Fitting a minibinder to a helical site on a HEPN domain-containing protein

A patch of hydrocarbon surrounded by charges sets a binder two tasks. It must cover the nonpolar surface, and it must accommodate the acidic and basic groups that lose some of their water along the way. This is the problem posed by a largely helical site on a HEPN domain-containing protein from an Elusimicrobiota bacterium, approached here with a 78-residue minibinder. Every structure and binding effect described is computed, not measured.

The target sequence is MTPKEIYLKKVSRERYAIYWDKAMEFFESMVDAALKHNWNAAGLAGVHCCISATDALLVKHAGVRSSSDSHQDVVGLLQSTIRDEAVSKQAKRLGEILAQKNLIEYIDKSYTEKDAVALKVSVERYIEWARRVL

The starting binder is SEAEELKRLYEELKKEFEELREEKRKKYGEKYDSIVDLYALHLEITYEERKDDGEYEEAKNAMRRTLEDAIEAIRRAQ

Structure prediction before any mutation:
Amino acid sequence: MTPKEIYLKKVSRERYAIYWDKAMEFFESMVDAALKHNWNAAGLAGVHCCISATDALLVKHAGVRSSSDSHQDVVGLLQSTIRDEAVSKQAKRLGEILAQKNLIEYIDKSYTEKDAVALKVSVERYIEWARRVL
Amino acid sequence: SEAEELKRLYEELKKEFEELREEKRKKYGEKYDSIVDLYALHLEITYEERKDDGEYEEAKNAMRRTLEDAIEAIRRAQ
């Protein structure tokens, strides 16, 4: 695999736990916000949970993380880094989760309960897989 | 069939969510209805998403976890 040369940072593999711990903090924030009916906050916390969990996977398995510019690059890197039969399906799920960030931040519509709960289900499924392959 | 078993578990869990709502209403009124509503919706979306996956044991476990999570959320709020 040849990663895109502009957008990788090398990170010591043992530092993966820092990223995983951040992911778990965001996971709890997603749940708490949903319980308070803060649907926009729940959605954003869920997205950041998956970003941090993916960084943990990349750091642990390849000693790299994506730079901050393109989430699409992180999806491709995940797919090329993790050797698991479900990686293609989960990379697609990650891409769909990351796309929600733009909808929440830059659209003049608020996230609804159904939007936030659907994202929460999707995030939980991704994290289930990520924990298994970590 | 495994699909019929999954549907039966989904219907059983829906009933358990309603029993949980009524149990908490007896003591607390409507205080926990919103938590029950959140996790009932989570259960519904989980079933609809997973019913065609062919991964029936994983789907059953995910659905059972929604009830466990609802109970824990209520416990933490008490």
């Amino acid at each position: 695999m040849t990663p895109k040369e502009i957008y990788l940072k090398k990170v010591s593999r043992e530092r993966y736990a820092i990223y995983w711990d951040k992911a778990m903090e965001f996971f709890e924030s997603m749940v708490d916000a949903a319980l308070k009916h803060n649907w926009n906050a729940a959605g954003l916390a869920g997205v950041h949970c998956c970003i941090s969990a993916t960084d943990a996977l990349l750091v642990k398995h390849a000693g790299v993380r994506s730079s901050s510019d393109s989430h699409q690059d992180v999806v491709g890197l995940l797919q090329s880094t993790i050797r698991d039969e479900a990686v293609s399906k989960q990379a697609k799920r990650l891409g769909e989760i990351l796309a929600q960030k733009n909808l929440i931040e830059y659209i003049d519509k608020s996230y609804t309960e159904k939007d936030a709960v659907a994202l929460k289900v999707s995030v939980e499924r991704y994290i289930e897989w990520a924990r298994r392959v970590l | 069939s495994e699909a019929e078993e999954l549907k039966r578990l989904y219907e059983e869990l829906k009933k358990e969510f309603e029993e949980l709502r009524e149990e908490k209403r007896k003591k607390y009124g409507e205080k926990y209805d919103s938590i029950v509503d959140l996790y009932a919706l989570h259960l519904e979306i989980t079933y609809e998403e997973r019913k065609d996956d062919g991964e029936y044991e994983e789907a059953k476990n995910a659905m059972r976890r929604t009830l466990e999570d609802a109970i824990e959320a209520i416990r933490r709020a008490q």

The binder's second helix lays Ile35 and Leu38 against target Leu35, with Leu38 also meeting Ala34 and Trp39, and continues across target Val117 and Val121. Each step makes one substitution in the baseline, meaning the best design so far, and is judged against it.

The first step is Asp53Pro, in a binder loop where the aspartate forms salt bridges with target Lys89 and Arg125. Compared with the baseline, it produces far looser predicted binding. The variant cannot be placed on the target with confidence, so its contacts are unknown. Proline both removes the charge and restricts the backbone, and either could be responsible.

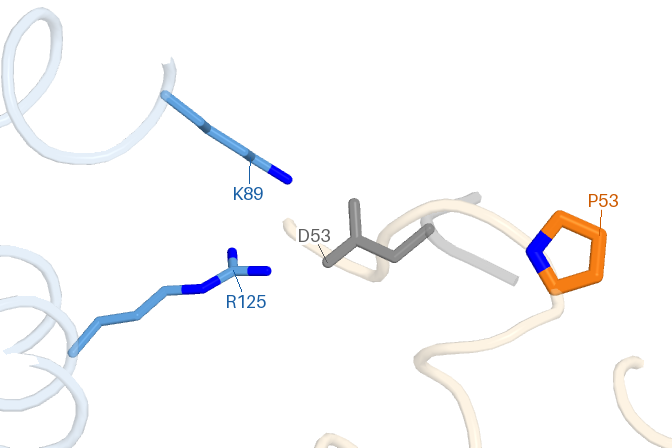
Asp53Pro overlaid on the baseline pose near target Lys89 and Arg125, with the old side chain gray, the new one orange and target residues blue. These views use one predicted model apiece and draw its polar contacts as dashes; the text goes by what most predictions agree on, which may be fewer bonds.

Ile45Met changes a second-helix residue that rests on target Val117, Ala118 and Val121. Its computed effect on binding is unfavorable. Methionine keeps Val117 and Ala118 but trades Val121 for Lys114, which suggests that the compact, branched isoleucine fits this surface better than a longer chain does.

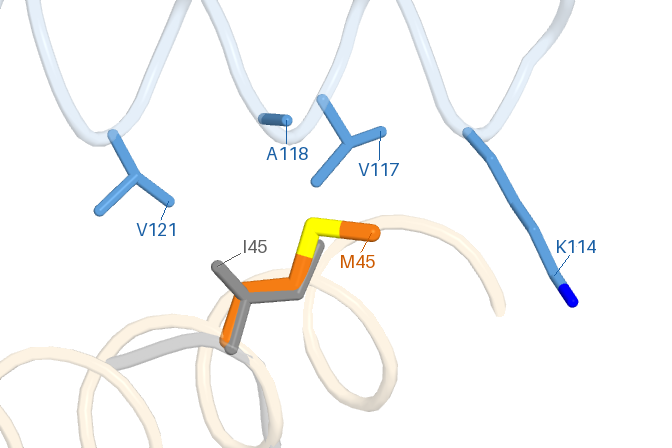
Ile45Met with target Lys114, Val117, Ala118 and Val121.

In the third helix, Arg76Asn replaces an arginine that only grazes target Glu28. Predicted binding suffers badly. Asparagine finds no lasting partner, binder Arg50 loses its salt bridge to target Glu128, and binder Asp69 no longer sits near target Glu124. So faint an original contact hardly explains the loss, which may be indirect.

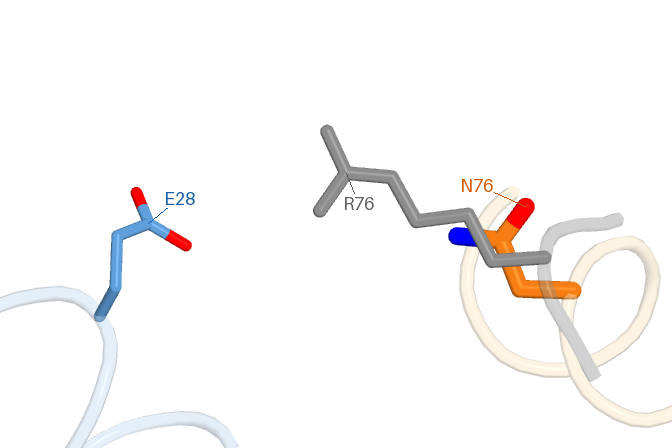
Arg76Asn with target Glu28.

Ser34Glu alters a second-helix serine that brushes target His37. With it in place, the binder is predicted to underperform the baseline by a wide margin. Glutamate lies more fully against His37, and binder Asp69 again parts from target Glu124. These contacts do not account for the result, though drawing a carboxylate partly out of water can be costly.

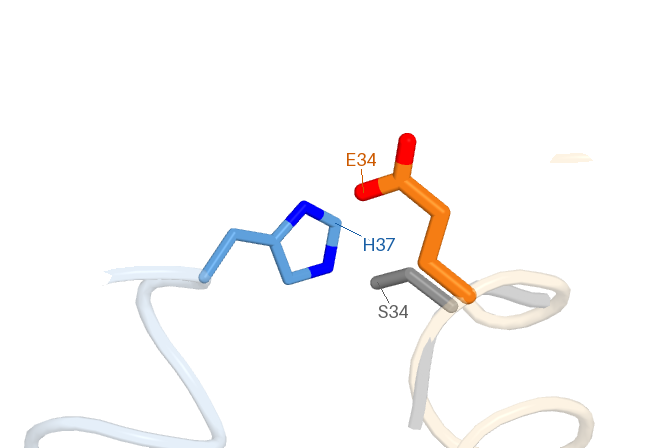
Ser34Glu with target His37.

Arg65Ala shortens a third-helix residue that forms a salt bridge with target Glu128. Once it is made, the binder is expected to grip the target far more loosely than the baseline does. Alanine makes no stable contact and the binder adopts a different pose, so the arginine may help to orient this design.

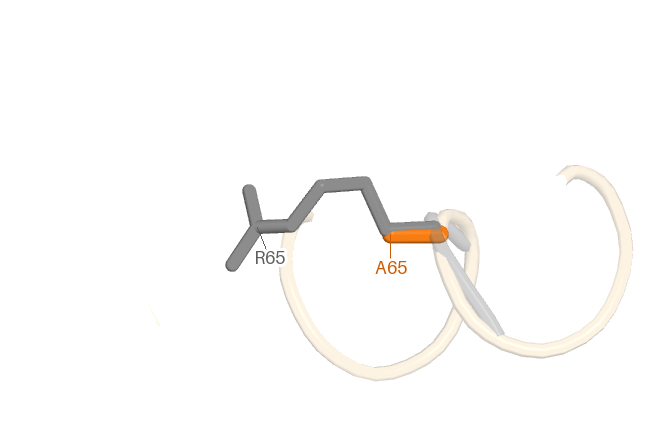
Arg65Ala, with the baseline binder overlaid on the new pose and no target residue near enough to draw.

Arg50Tyr replaces a second-helix arginine that pairs with target Glu128 while lying against the similarly charged target Arg125. It produces tighter predicted binding and is carried forward. Tyrosine still rests on Arg125 and also hydrogen-bonds to it, plausibly turning a repulsive contact into an attractive one. The gain comes although both this position and binder Arg65 give up their salt bridges to Glu128.

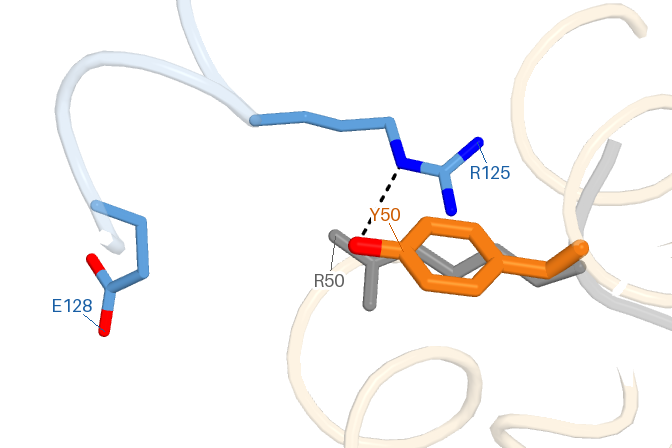
Arg50Tyr with target Arg125 and Glu128.

On this new baseline, His42Glu changes a second-helix histidine that lies on target Val117, Lys120 and Val121 and hydrogen-bonds to Lys120 and Glu124. The modelled effect is strongly unfavorable, and no reliable pose emerges. A likely reason is that glutamate gives up the ring's combination of packing and hydrogen bonding while bringing negative charge toward Glu124.

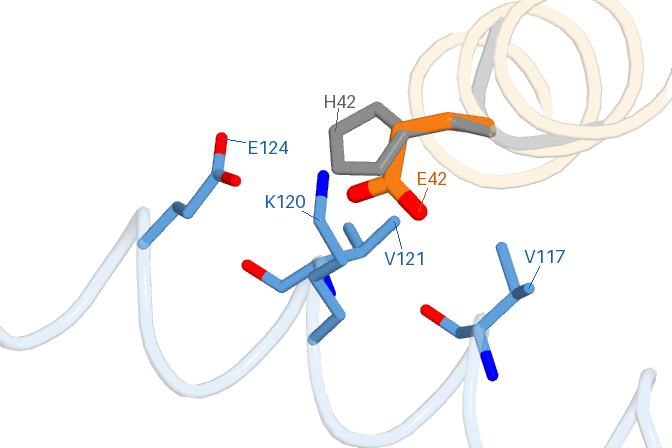
His42Glu overlaid on the baseline pose, with target Val117, Lys120, Val121 and Glu124.

Ala73Phe enlarges a third-helix residue in faint contact with target Leu35. Predicted binding suffers greatly. The ring does settle against target Val31 and Leu35, so the contacts alone would suggest a gain. Perhaps the space cannot take this much bulk without disturbing the fit nearby.

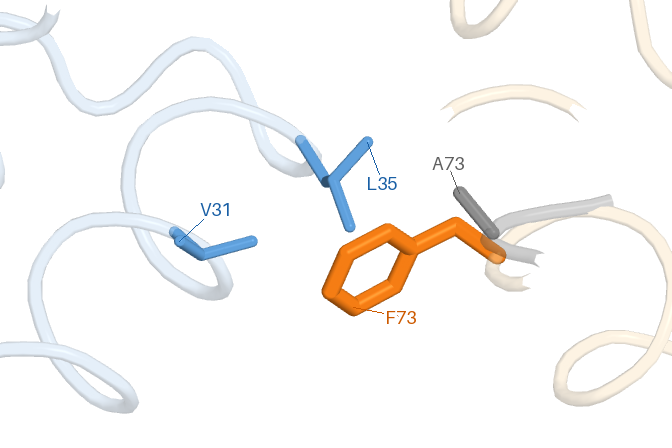
Ala73Phe with target Val31 and Leu35.

Tyr39Met replaces a second-helix ring that skims target Val31, Leu35 and Lys120. With methionine in place, the modelled binder underperforms the baseline. The new side chain has no consistent target contact, and binder Glu49 exchanges its salt bridge to target Arg125 for a backbone hydrogen bond. The tyrosine may help seat the helix despite its light touch.

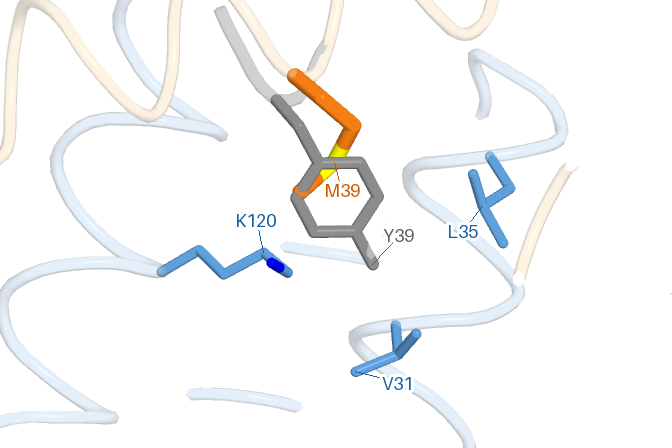
Tyr39Met with target Val31, Leu35 and Lys120.

Further along that helix, Thr46Ile changes a threonine that just reaches target Val121. Once this is done, the predicted grip is looser than the baseline's. Isoleucine packs against Val121 and binder Arg65 regains its bridge to target Glu128, but binder Glu58 also comes near that acid. The repulsion, or the loss of the threonine hydroxyl, may outweigh the added packing.

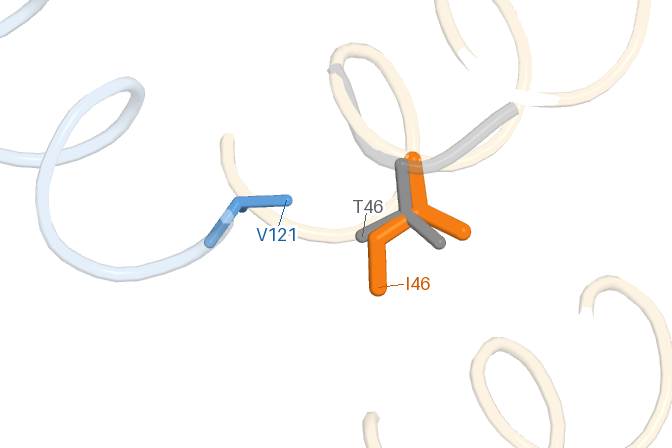
Thr46Ile with target Val121.

Glu58Gln neutralizes a third-helix glutamate paired with target Arg132. It produces roughly equivalent predicted binding, and the baseline is retained. Glutamine holds no steady contact, which implies that the salt bridge is worth little, as is common for ion pairs exposed to water.

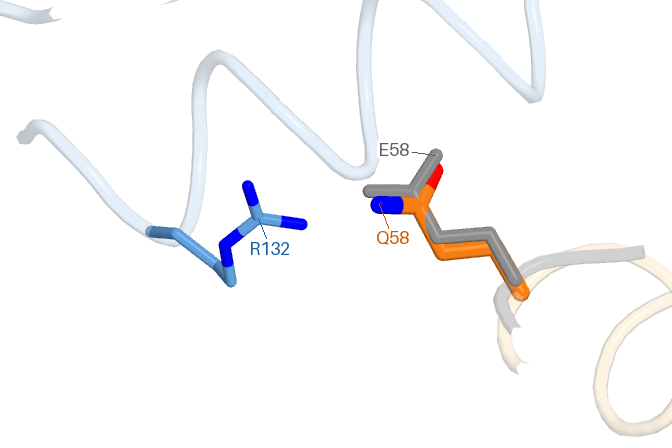
Glu58Gln with target Arg132.

Ile45Tyr returns to the isoleucine on target Val117, Ala118 and Val121. The computed effect is unfavorable. Like methionine, tyrosine reaches Lys114 and leaves Val121, and here binder His42 also slips off Val117. New salt bridges, from binder Glu49 to target Arg93 and binder Glu58 to target Arg125, apparently cannot make up for the poorer nonpolar fit.

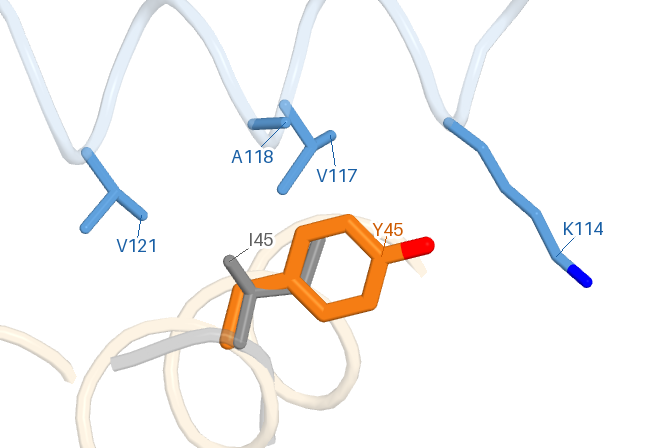
Ile45Tyr with target Lys114, Val117, Ala118 and Val121.

Glu58Trp puts a large aromatic group in place of the acid that pairs with target Arg132. Predicted binding is essentially unaffected, and the substitution is not kept. Tryptophan lies on target Arg125, whose salt bridge with binder Glu49 gives way to one with binder Glu55, while binder Asp53 gains a backbone hydrogen bond to target Lys89. These exchanges seem to cancel.

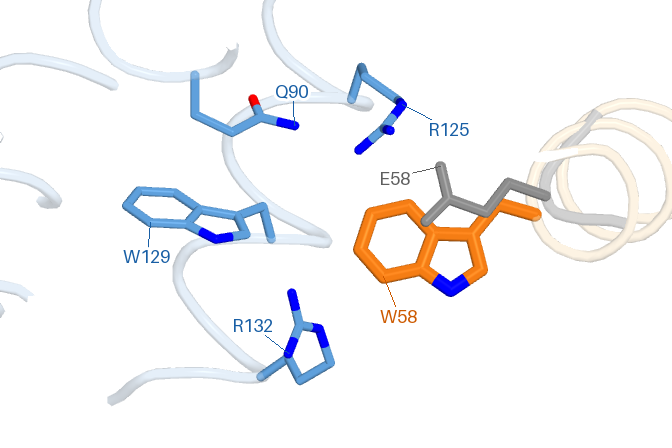
Glu58Trp with target Gln90, Arg125, Trp129 and Arg132.

Ala73Met puts a flexible chain where alanine lightly meets target Leu35. With it, the binder falls short of the baseline in predicted binding. Methionine packs on Leu35, but binder Ile35 loses that same partner, and binder His42 loses its contact with target Val117 and its hydrogen bond to Glu124. The extra bulk appears to displace existing interactions.

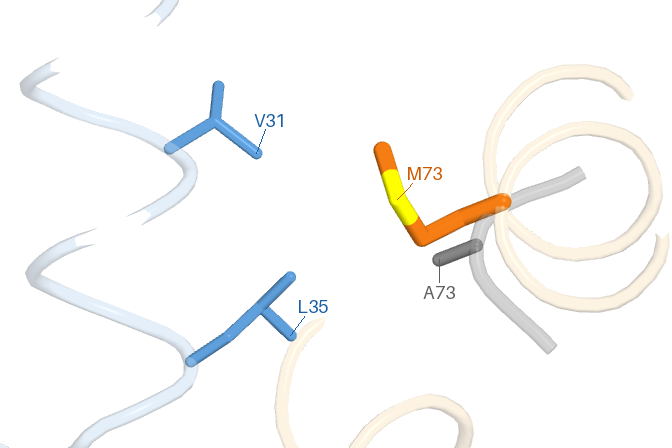
Ala73Met with target Val31 and Leu35.

Ala73Gly instead removes the methyl group beside target Leu35. Once it is gone, the binder is expected to hold the target much more loosely. Glycine makes no lasting contact and generally destabilizes helices. Taken with phenylalanine and methionine, this suggests a position suited to a residue that is both small and helix-favoring.

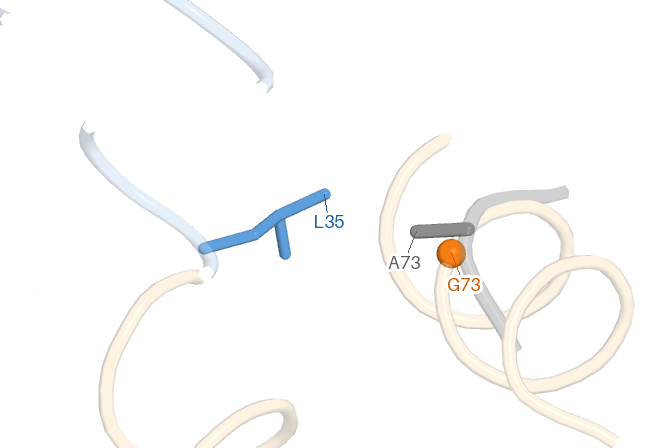
Ala73Gly with target Leu35.

Leu41Lys puts a charge where a second-helix leucine rests on target Glu113 and Val117. It produces far looser predicted binding than the baseline. Lysine keeps Val117 but loses Glu113, forming no salt bridge despite the opposite charge. An unpaired amine beside a nonpolar surface is probably a poor exchange for leucine.

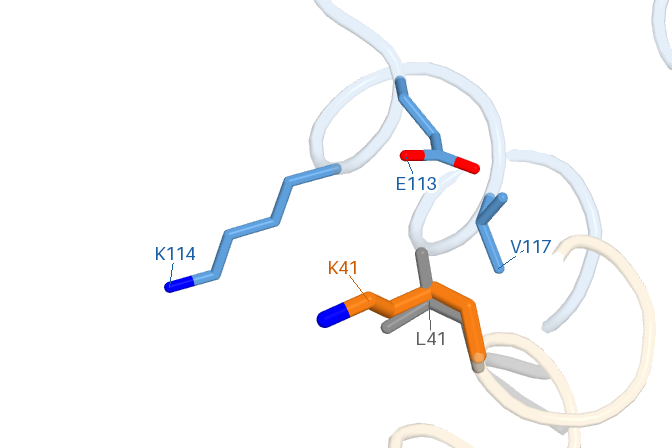
Leu41Lys with target Glu113, Lys114 and Val117.

Glu49Gln converts a second-helix acid, salt-bridged to target Arg125, into an amide. The computed effect is favorable, and the substitution joins the baseline. Glutamine packs on target Val121 and hydrogen-bonds to Ser122, Arg125 and the backbone of Ala118, while its own backbone also bonds to Arg125. Binder Glu55 picks up a salt bridge to that arginine. An amide can donate hydrogen bonds as well as accept them, which likely permits a network that the carboxylate cannot form.

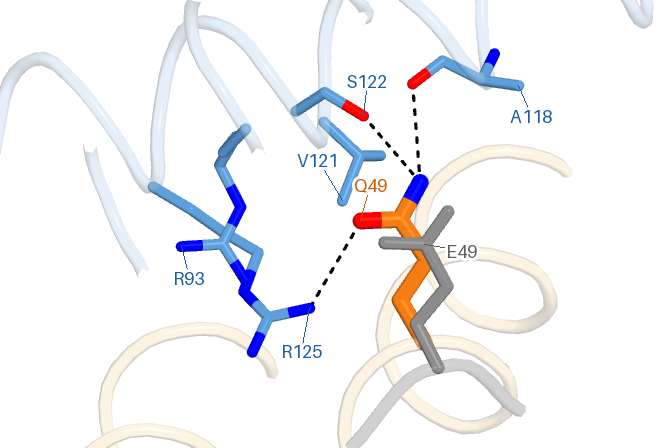
Glu49Gln with target Arg93, Ala118, Val121, Ser122 and Arg125.

His42Lys replaces the histidine that covers target Val117, Lys120 and Val121 and hydrogen-bonds to Lys120 and Glu124. Predicted binding suffers heavily. Lysine keeps both valines and forms a salt bridge with Glu124, but it sits near the positive Lys120, and binder Gln49 loses its backbone bond to target Arg125. Since glutamate also fares badly here, either charge probably conflicts with one member of the target's pair.

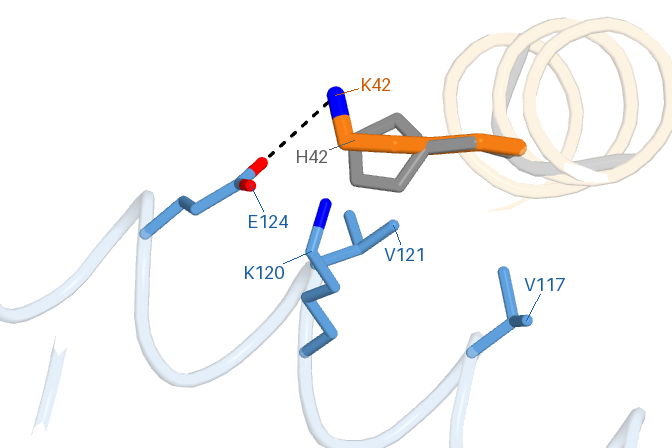
His42Lys with target Val117, Lys120, Val121 and Glu124.

The best design overall carries Arg50Tyr and Glu49Gln. It is predicted to bind far better than the starting binder, and its interface is modelled with confidence.

Its sequence is SEAEELKRLYEELKKEFEELREEKRKKYGEKYDSIVDLYALHLEITYEQYKDDGEYEEAKNAMRRTLEDAIEAIRRAQ

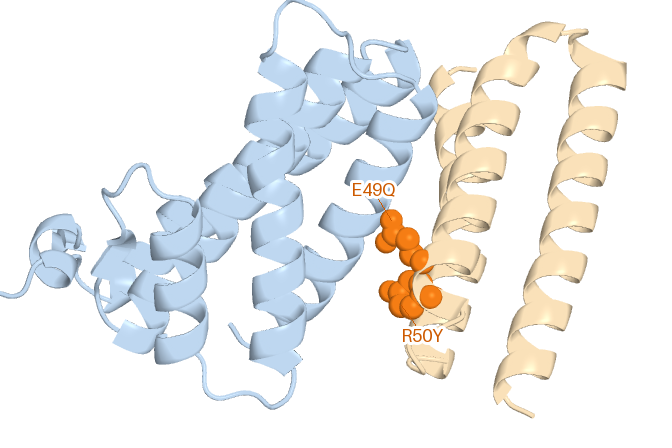
The whole complex, with the target pale blue, the binder pale orange, and binder Tyr50 and Gln49 as orange spheres.

The predictions favor a binder whose second helix carries the interface with closely fitting aliphatic side chains: Leu41 on target Val117, and Ile45 across Val117, Ala118 and Val121. Binder Ile35 and Leu38 cover the region around target Leu35, although no step tests them. Where the target is polar, the predictions prefer side chains that can pack and hydrogen-bond without a full charge. These are His42 beside target Lys120 and Glu124, Gln49 by target Ser122 and Arg125, and Tyr50, which in the best design keeps its packing on Arg125 but not its hydrogen bond. Acids have a place in the binder's loop, where Asp53 and Glu55 meet target Lys89 and Arg125.

The predictions argue against lysine at binder position 41, either charge at 42, longer side chains at 45, proline at 53, and growing or shrinking Ala73. They also favor keeping Ser34, Tyr39, Thr46, Arg65 and Arg76 over the replacements tried, whereas position 58 tolerates quite different residues. On this target, an added contact or salt bridge is a poor guide to predicted binding unless it is weighed against whatever it displaces.